Student: The target is N-(5'-phosphoribosyl)anthranilate isomerase from Emticicia: MALQTLVKVSNITNLSDARYCAGMGVEMIGFVMDKFSNDYTPPEKLKEIQSWVAGVQIVGETETTDYDEVIALLQNYEIDLLQIADPGLLPRIADAGKPIILKIQAESAYLEDYLKLYGSFVEYFLIEGEELSDFFLFRLKEYAQEYPVILGFGIDAHKIHELLTDTSIKGIALKGTHEIRPGYKDYDELSEILELLEID

The starting nanobody, numbered sequentially, is: QVQLVESGGGLVQVGGSLRLSCVVSGSADNIIFVGWYRQAPGKRREMVADILSSGGTLYAGSVKGRFTISRDNAKKTSYLQMNNVKPEDTGVYYCRLLTIYDYWGQGTQVTVSS

The predicted pose of the binder on its target:
């Protein structure tokens, strides 16, 4: 299965969702490594899930600002990419041997400074936010021409092809689904987007 | 080479005021912001206030209207004026200087007592 653009699915918590994403051609799936998160995946659980999926890159996700914690996570988890939210970590972890995703809030006063100063440290910038305004979309077109941007909010099934045509973003990021009942997931929003992106 | 030293922490009564200082030694280029962060026991470190290189200021919602960040470039010092303090303001306050590199001070304890 191939998709028209790179897709990352964040906050994966279980094998079923991981296999679904891999089967749909998703490039990257993210697992939260922070113990206090509701979406936390322990290292042993991630290793088990990895043994049952192929053709997808594993992203370890963390909100920590603590360098020593990042180093410990990299020692305990087998991941392909590291996603962080604090750019202050980048100079110290650049030599850790993992491609880095820097997650940034669209509303941040520092957004342009982060893009400009940290672009050489990251594989992608993942931009999250609350609402994808027309004003931000205009600015996004400029950012995506110079920086490897993944858009992580405001993805509208009815406008996804226009978005991909009008911007040079590297891809999009979506969230994993919640379990509705044991063994069953609500895939409606996720599957609608992925089906629209399929290459026949 | 760059070091940040906080001072001015201590015990303050609810409703009182306290002023924190952060002296920067060494040279830093391409400053994005100078800021103050705090960490309460058992919680993650959170932003309190930033002052951008352009002079603009940003505040956490919980302190807006009560705290004021400022700087004196000649003294290489930033200040956090804390007014009308509340029990939830208790914590270790760190100054931060962000360039391409991330510099943090050692922290200064602020304890708000009733």

Tutor: All structures and binding outcomes here are computed, not measured.

Student: For the first round, is L98M affinity-enhancing, affinity-reducing or neutral?

Tutor: Affinity-reducing, by prediction. In CDR3, L98 only grazes the target's G88, Y114 and Y118, yet the more flexible methionine leaves no reliable binding pose. Such light contacts don't explain the loss. The starting design remains the baseline.

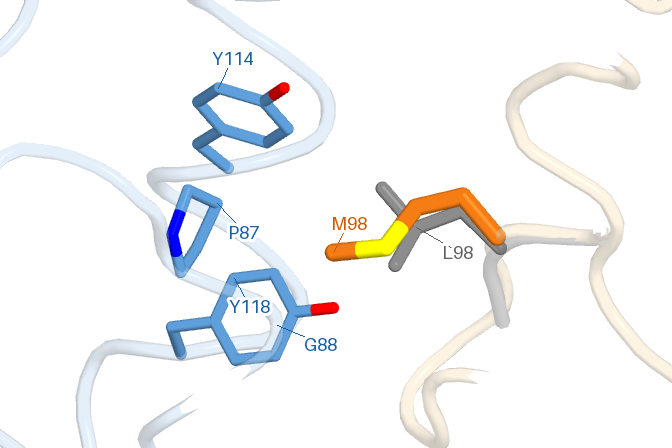
L98M near target G88, Y114 and Y118, with the old side chain gray, the new one orange and target residues blue. The close-ups each come from a single predicted structure, whose polar contacts are dashed; some don't hold up in repeat predictions, and the text doesn't count them.

Student: If we make I32R, do we lose affinity?

Tutor: Yes, predicted affinity falls sharply. I32, in CDR1, rests against the target's Y110, D113, Y114, L117 and Y118. With arginine, the model cannot place the binder confidently. A long, charged side chain probably suits this largely hydrophobic patch poorly, despite the nearby aspartate.

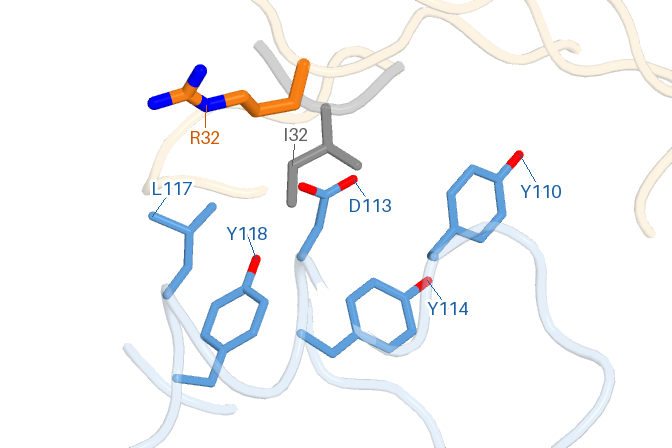
I32R overlaid on the earlier pose, with target Y110, D113, Y114, L117 and Y118.

Student: Is N30D likely to gain or lose affinity?

Tutor: Likely to lose a great deal. N30, also in CDR1, merely brushes target L117, and the aspartate variant has no dependable pose. Added negative charge may be unwelcome beside a leucine, but the contact is too slight to establish that.

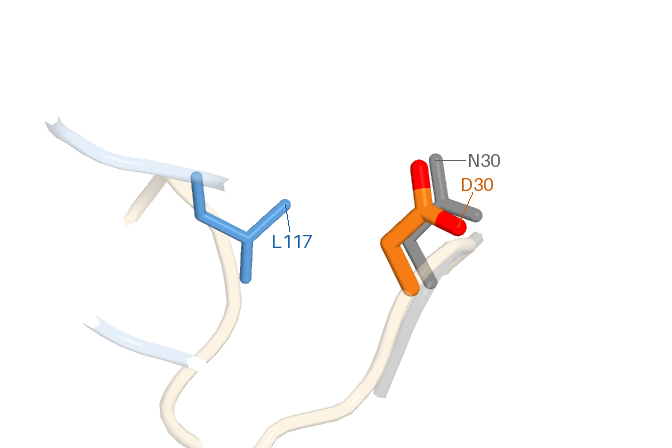
N30D beside target L117.

Student: Rate R96N as positive, negative or null for affinity.

Tutor: Strongly negative, most likely. R96 in CDR3 forms a salt bridge with target D86. Asparagine is shorter and uncharged, and no convincing complex emerges, suggesting that this charge pair helps anchor the binder.

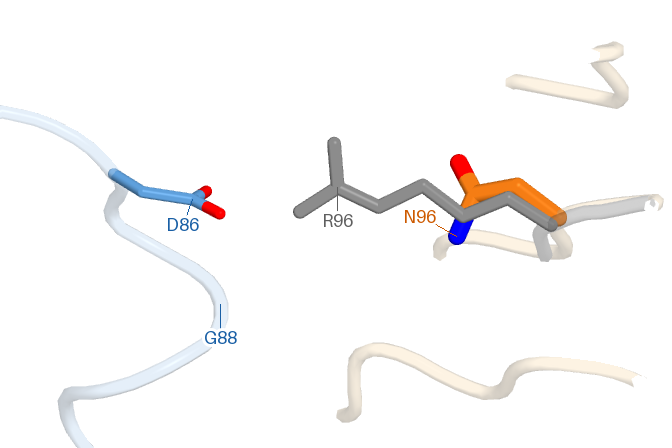
R96N overlaid on the earlier pose, with target D86 and G88.

Student: How would you classify F33N+L58D?

Tutor: Affinity-enhancing in the predictions. In CDR1, F33 lies against target Y110; asparagine keeps that contact and adds a hydrogen bond. In CDR2, L58 touches target A109 and Y110, whereas aspartate has no steady partner. Elsewhere, the binder's I100 gains packing and a backbone hydrogen bond with target Y118, while I32 loses target D113. The new hydrogen bonds may explain the gain, though neither substitution can be credited alone. Both enter the baseline.

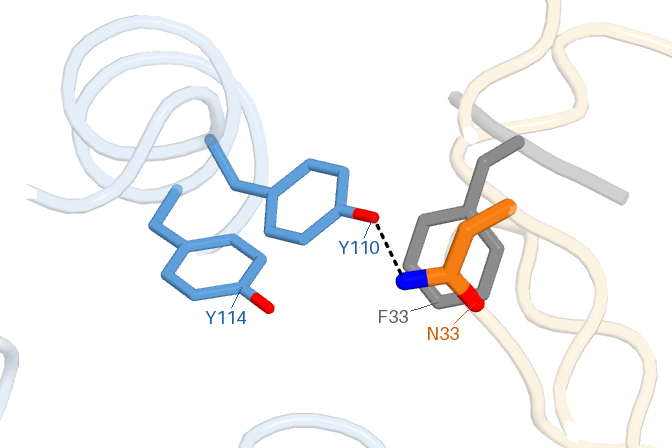
F33N with target Y110 and Y114.

Student: Does I32F+I100L cost us affinity?

Tutor: Yes, a large drop is predicted. I32 meets target Y110, Y114 and L117, while I100 in CDR3 nestles against target Y118 and F121. The variant has no trustworthy pose. Both replacements are hydrophobic, so shape may be the problem, at either position.

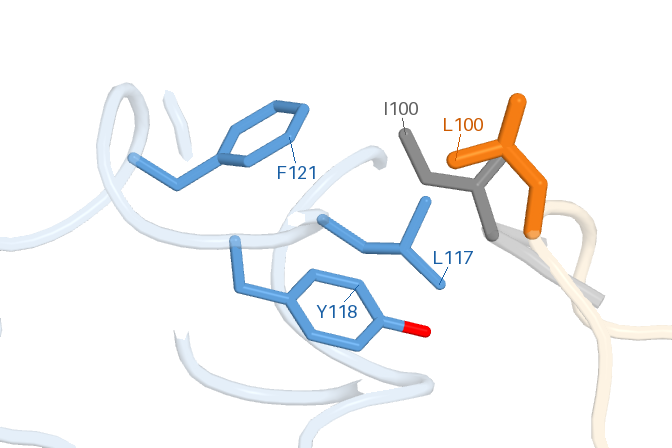
I100L overlaid on the earlier pose, with target L117, Y118 and F121.

Student: Assess D50W+I51V: gain or loss?

Tutor: Likely a heavy loss. In CDR2, D50 packs against target Y110 and hydrogen-bonds to it, while I51 hardly reaches it. The variant cannot be placed reliably. Bulky tryptophan could crowd the tyrosine and remove a polar partner, although valine may contribute too.

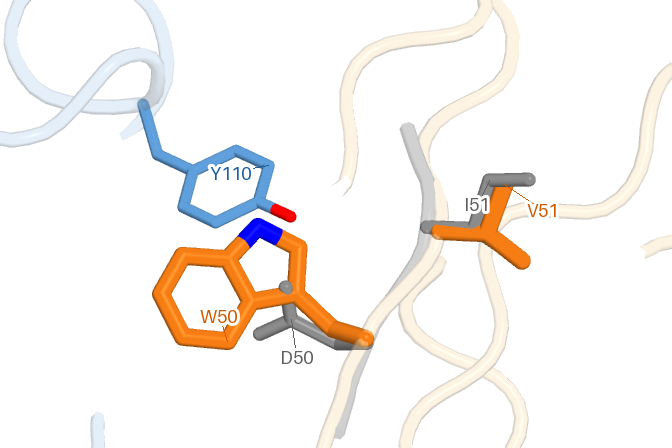
D50W+I51V overlaid on the earlier pose, with target Y110.

Student: How do you rate D102G?

Tutor: Very negative on this baseline, most likely. D102 in CDR3 touches target G88 and sits near the like-charged target D86. Glycine should relieve that repulsion, yet no credible pose results. The contacts don't account for this.

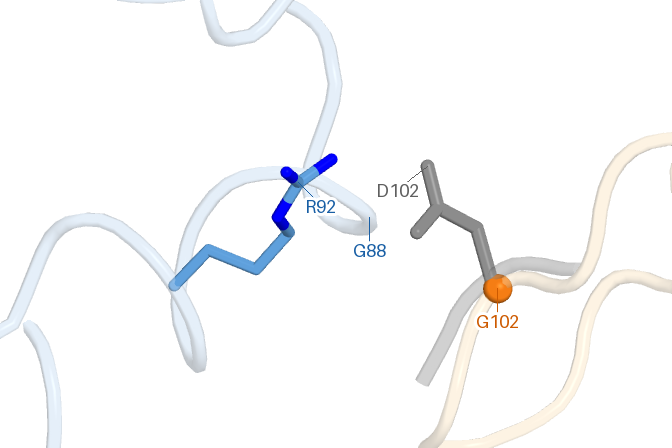
D102G overlaid on the earlier pose, with target G88 and R92.

Student: Classify I32L+L52G for me.

Tutor: Strongly affinity-enhancing, as modelled. L32 keeps target Y114 and L117, trading Y110 for D113. In CDR2, L52 lies against target A109 and Y110; glycine instead hydrogen-bonds to Y110 through its backbone. The binder's N33 loses its hydrogen bond to that tyrosine. Removing the leucine may let CDR2 approach more closely, but the two effects aren't separated. Both substitutions join the baseline.

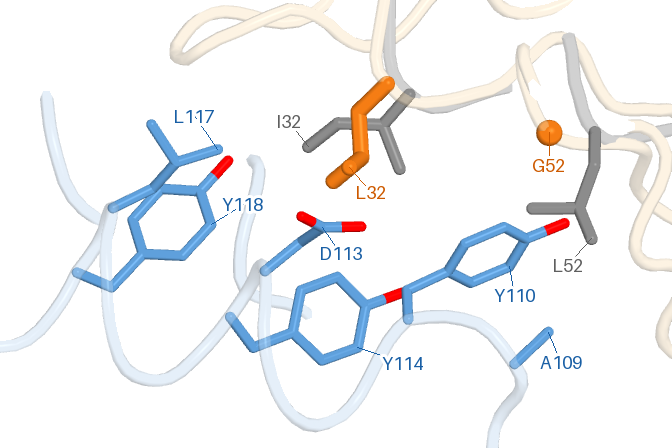
I32L+L52G with target A109, Y110, D113, Y114, L117 and Y118.

Student: If we make N33D+D58S, does affinity drop?

Tutor: Yes, steeply, according to the model. N33 rests on target Y110, and D58 skims the target loop from E107 to Y110. No reliable pose survives. Moving a negative charge from position 58 to 33 may disturb the tyrosine's surroundings, but either substitution could be responsible.

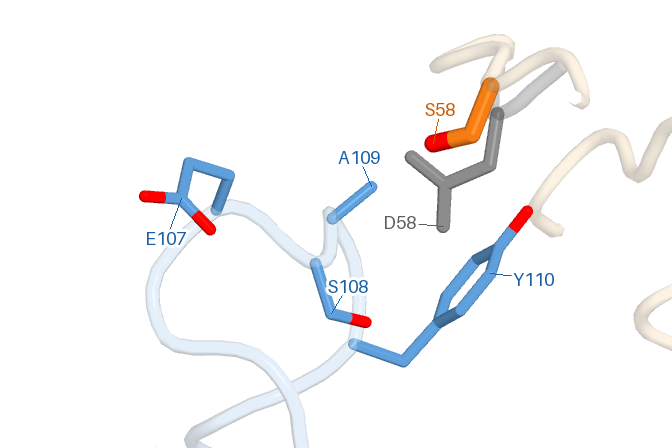
D58S overlaid on the earlier pose, with target E107, S108, A109 and Y110.

Student: Is N33Q+R96D likely to gain or lose?

Tutor: Likely to lose much affinity, and the binder's placement becomes uncertain. Glutamine lengthens the side chain facing target Y110, while aspartate replaces the salt-bridge partner of target D86 with a like charge. Given R96N, losing arginine could be explanation enough, so we learn little about glutamine.

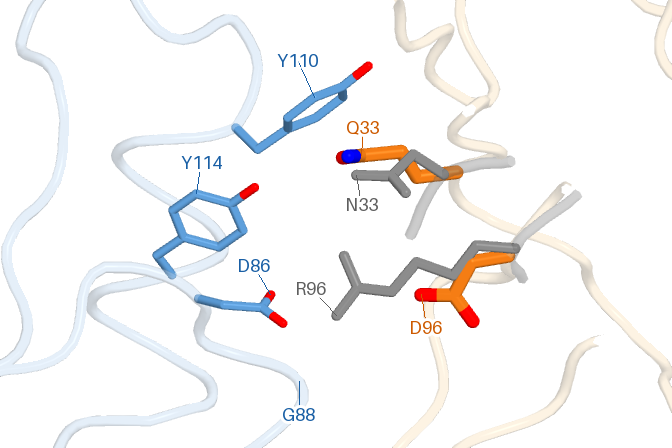
N33Q+R96D overlaid on the earlier pose, with target D86, G88, Y110 and Y114.

Student: Rate G56A+D58A for affinity.

Tutor: Strongly negative, most likely. G56 in CDR2 makes a backbone hydrogen bond to target Y110, and D58 lightly touches the same target loop. The variant finds no convincing pose. Alanine may restrict a backbone shape that glycine allows, or the aspartate may matter more than its contacts suggest.

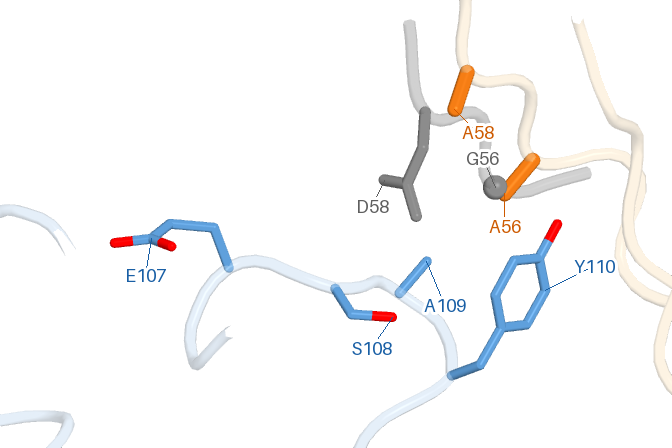
G56A+D58A with target E107, S108, A109 and Y110.

Student: Where do you class Y101R+D102Y?

Tutor: As markedly affinity-reducing, by prediction. In CDR3, Y101 lies on target P91 and D102 on target G88, and the variant yields no dependable complex. Aromatic rings pack well against proline, so losing one may hurt, as may the added bulk at 102.

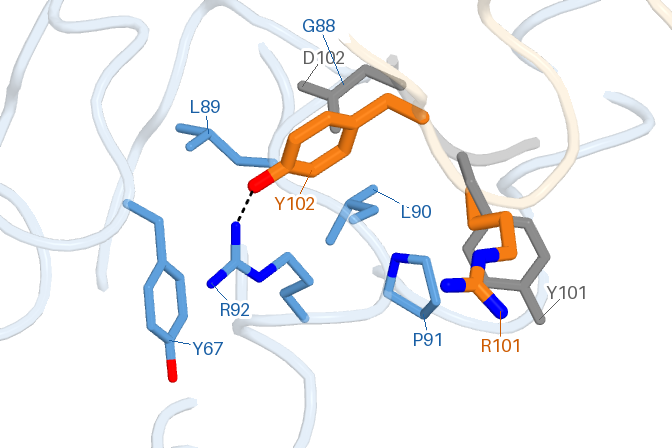
Y101R+D102Y with target G88, P91 and R92.

Student: Do we lose affinity with N33I+I51N?

Tutor: Yes, computed affinity falls a long way. I33 keeps the contact with target Y110 and adds Y114, and N51 retains the backbone hydrogen bond that I51 makes to Y110. However, the binder's I100 loses both its packing and its hydrogen bond with target Y118. That more distant loss may outweigh the local gain.

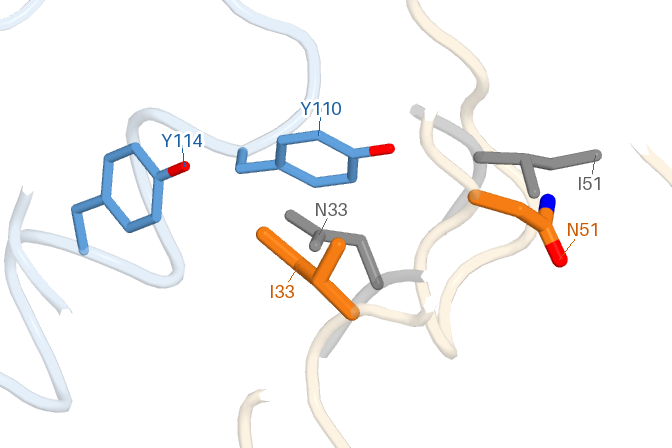
N33I+I51N with target Y110 and Y114.

Student: What is your assessment of T99V+I100L?

Tutor: Likely to lose affinity, by a wide margin. Both CDR3 positions keep their backbone hydrogen bonds to target Y118, and L100 adds target P91 and L117 to Y118 and F121. Meanwhile, the binder's L32 loses target L117. The contacts don't clearly explain so large a drop. Both variants carrying I100L fare poorly, though it is never tried alone.

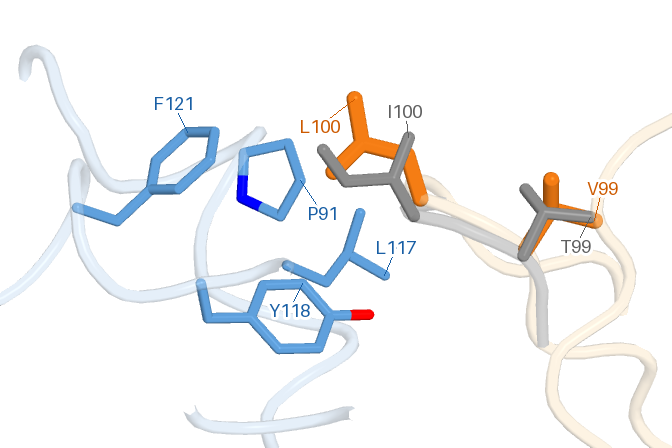
T99V+I100L with target P91, L117, Y118 and F121.

Student: Is Y101L+D102Y positive, negative or null?

Tutor: Very negative, most likely. L101 still touches target P91, and Y102 keeps target G88 while adding packing and a hydrogen bond with target R92. But framework R44 loses target F36, framework R45 loses its hydrogen bond to the backbone of target T65, and I100 loses its bond to target Y118. The new side chains may shift the binder at the expense of those contacts.

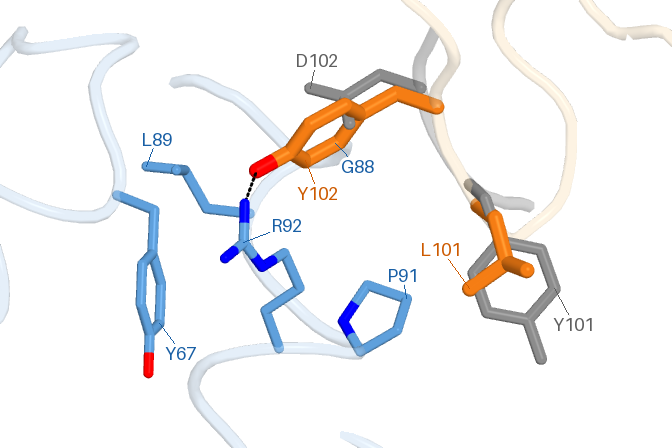
Y101L+D102Y with target G88, P91 and R92.

Student: And how would you classify D102G on the current baseline?

Tutor: Affinity-enhancing, the model predicts. The like charge near target D86 disappears, and glycine forms a backbone-to-backbone hydrogen bond with target G88. The binder's D50 gains a backbone hydrogen bond to target Y110, and D58 now packs against and hydrogen-bonds to target S108, although L32 loses target L117. This substitution fares badly before I32L+L52G, so its benefit appears to depend on that pair. It is carried forward.

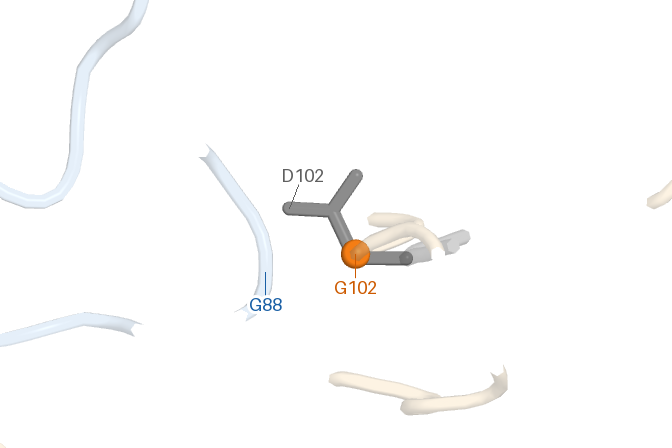
D102G with target G88.

Student: Which design is best overall?

Tutor: The one carrying I32L+F33N+L52G+L58D+D102G. It is predicted to bind far better than the start, with a confidently modelled interface: QVQLVESGGGLVQVGGSLRLSCVVSGSADNILNVGWYRQAPGKRREMVADIGSSGGTDYAGSVKGRFTISRDNAKKTSYLQMNNVKPEDTGVYYCRLLTIYGYWGQGTQVTVSS

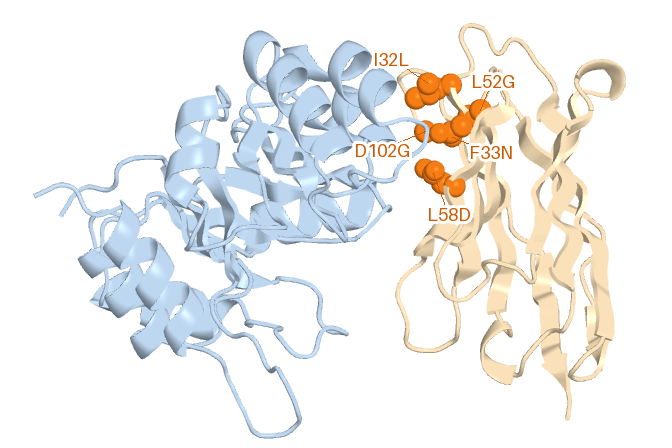
The final complex, with the target pale blue, the binder pale orange and side chains that differ from the start as orange spheres.

Student: What does this target want from a binder?

Tutor: The predictions favor a close, polar fit around target Y110. The binder's D50, I51, G52 and G56 offer it backbone hydrogen bonds, N33 rests against it, and D58 hydrogen-bonds to the neighboring target S108 and A109. Small residues at 52 and 56 appear to suit this arrangement.

On the adjoining helical surface, they favor a medium-sized aliphatic residue at binder position 32, against target D113 and Y114, and isoleucine at 100, against target P91, L117, Y118 and F121. The backbones at 99 and 100 bond to target Y118, and Y101 covers target P91. Arginine at 96 pairs with target D86, and glycine at 102 meets target G88, provided L32 and G52 are present. Framework Y37, R44, R45 and W104 add contacts around target E63 and T65.

The predictions argue against replacing R96, putting arginine at 32, or making N30D or L98M, despite the slight contacts at those last two sites. Large aromatics at 32, 50 or 102 and leucine at 100 also look unfavorable, though that evidence comes only from paired substitutions. Extra contacts at one position are a poor guide when others are lost elsewhere.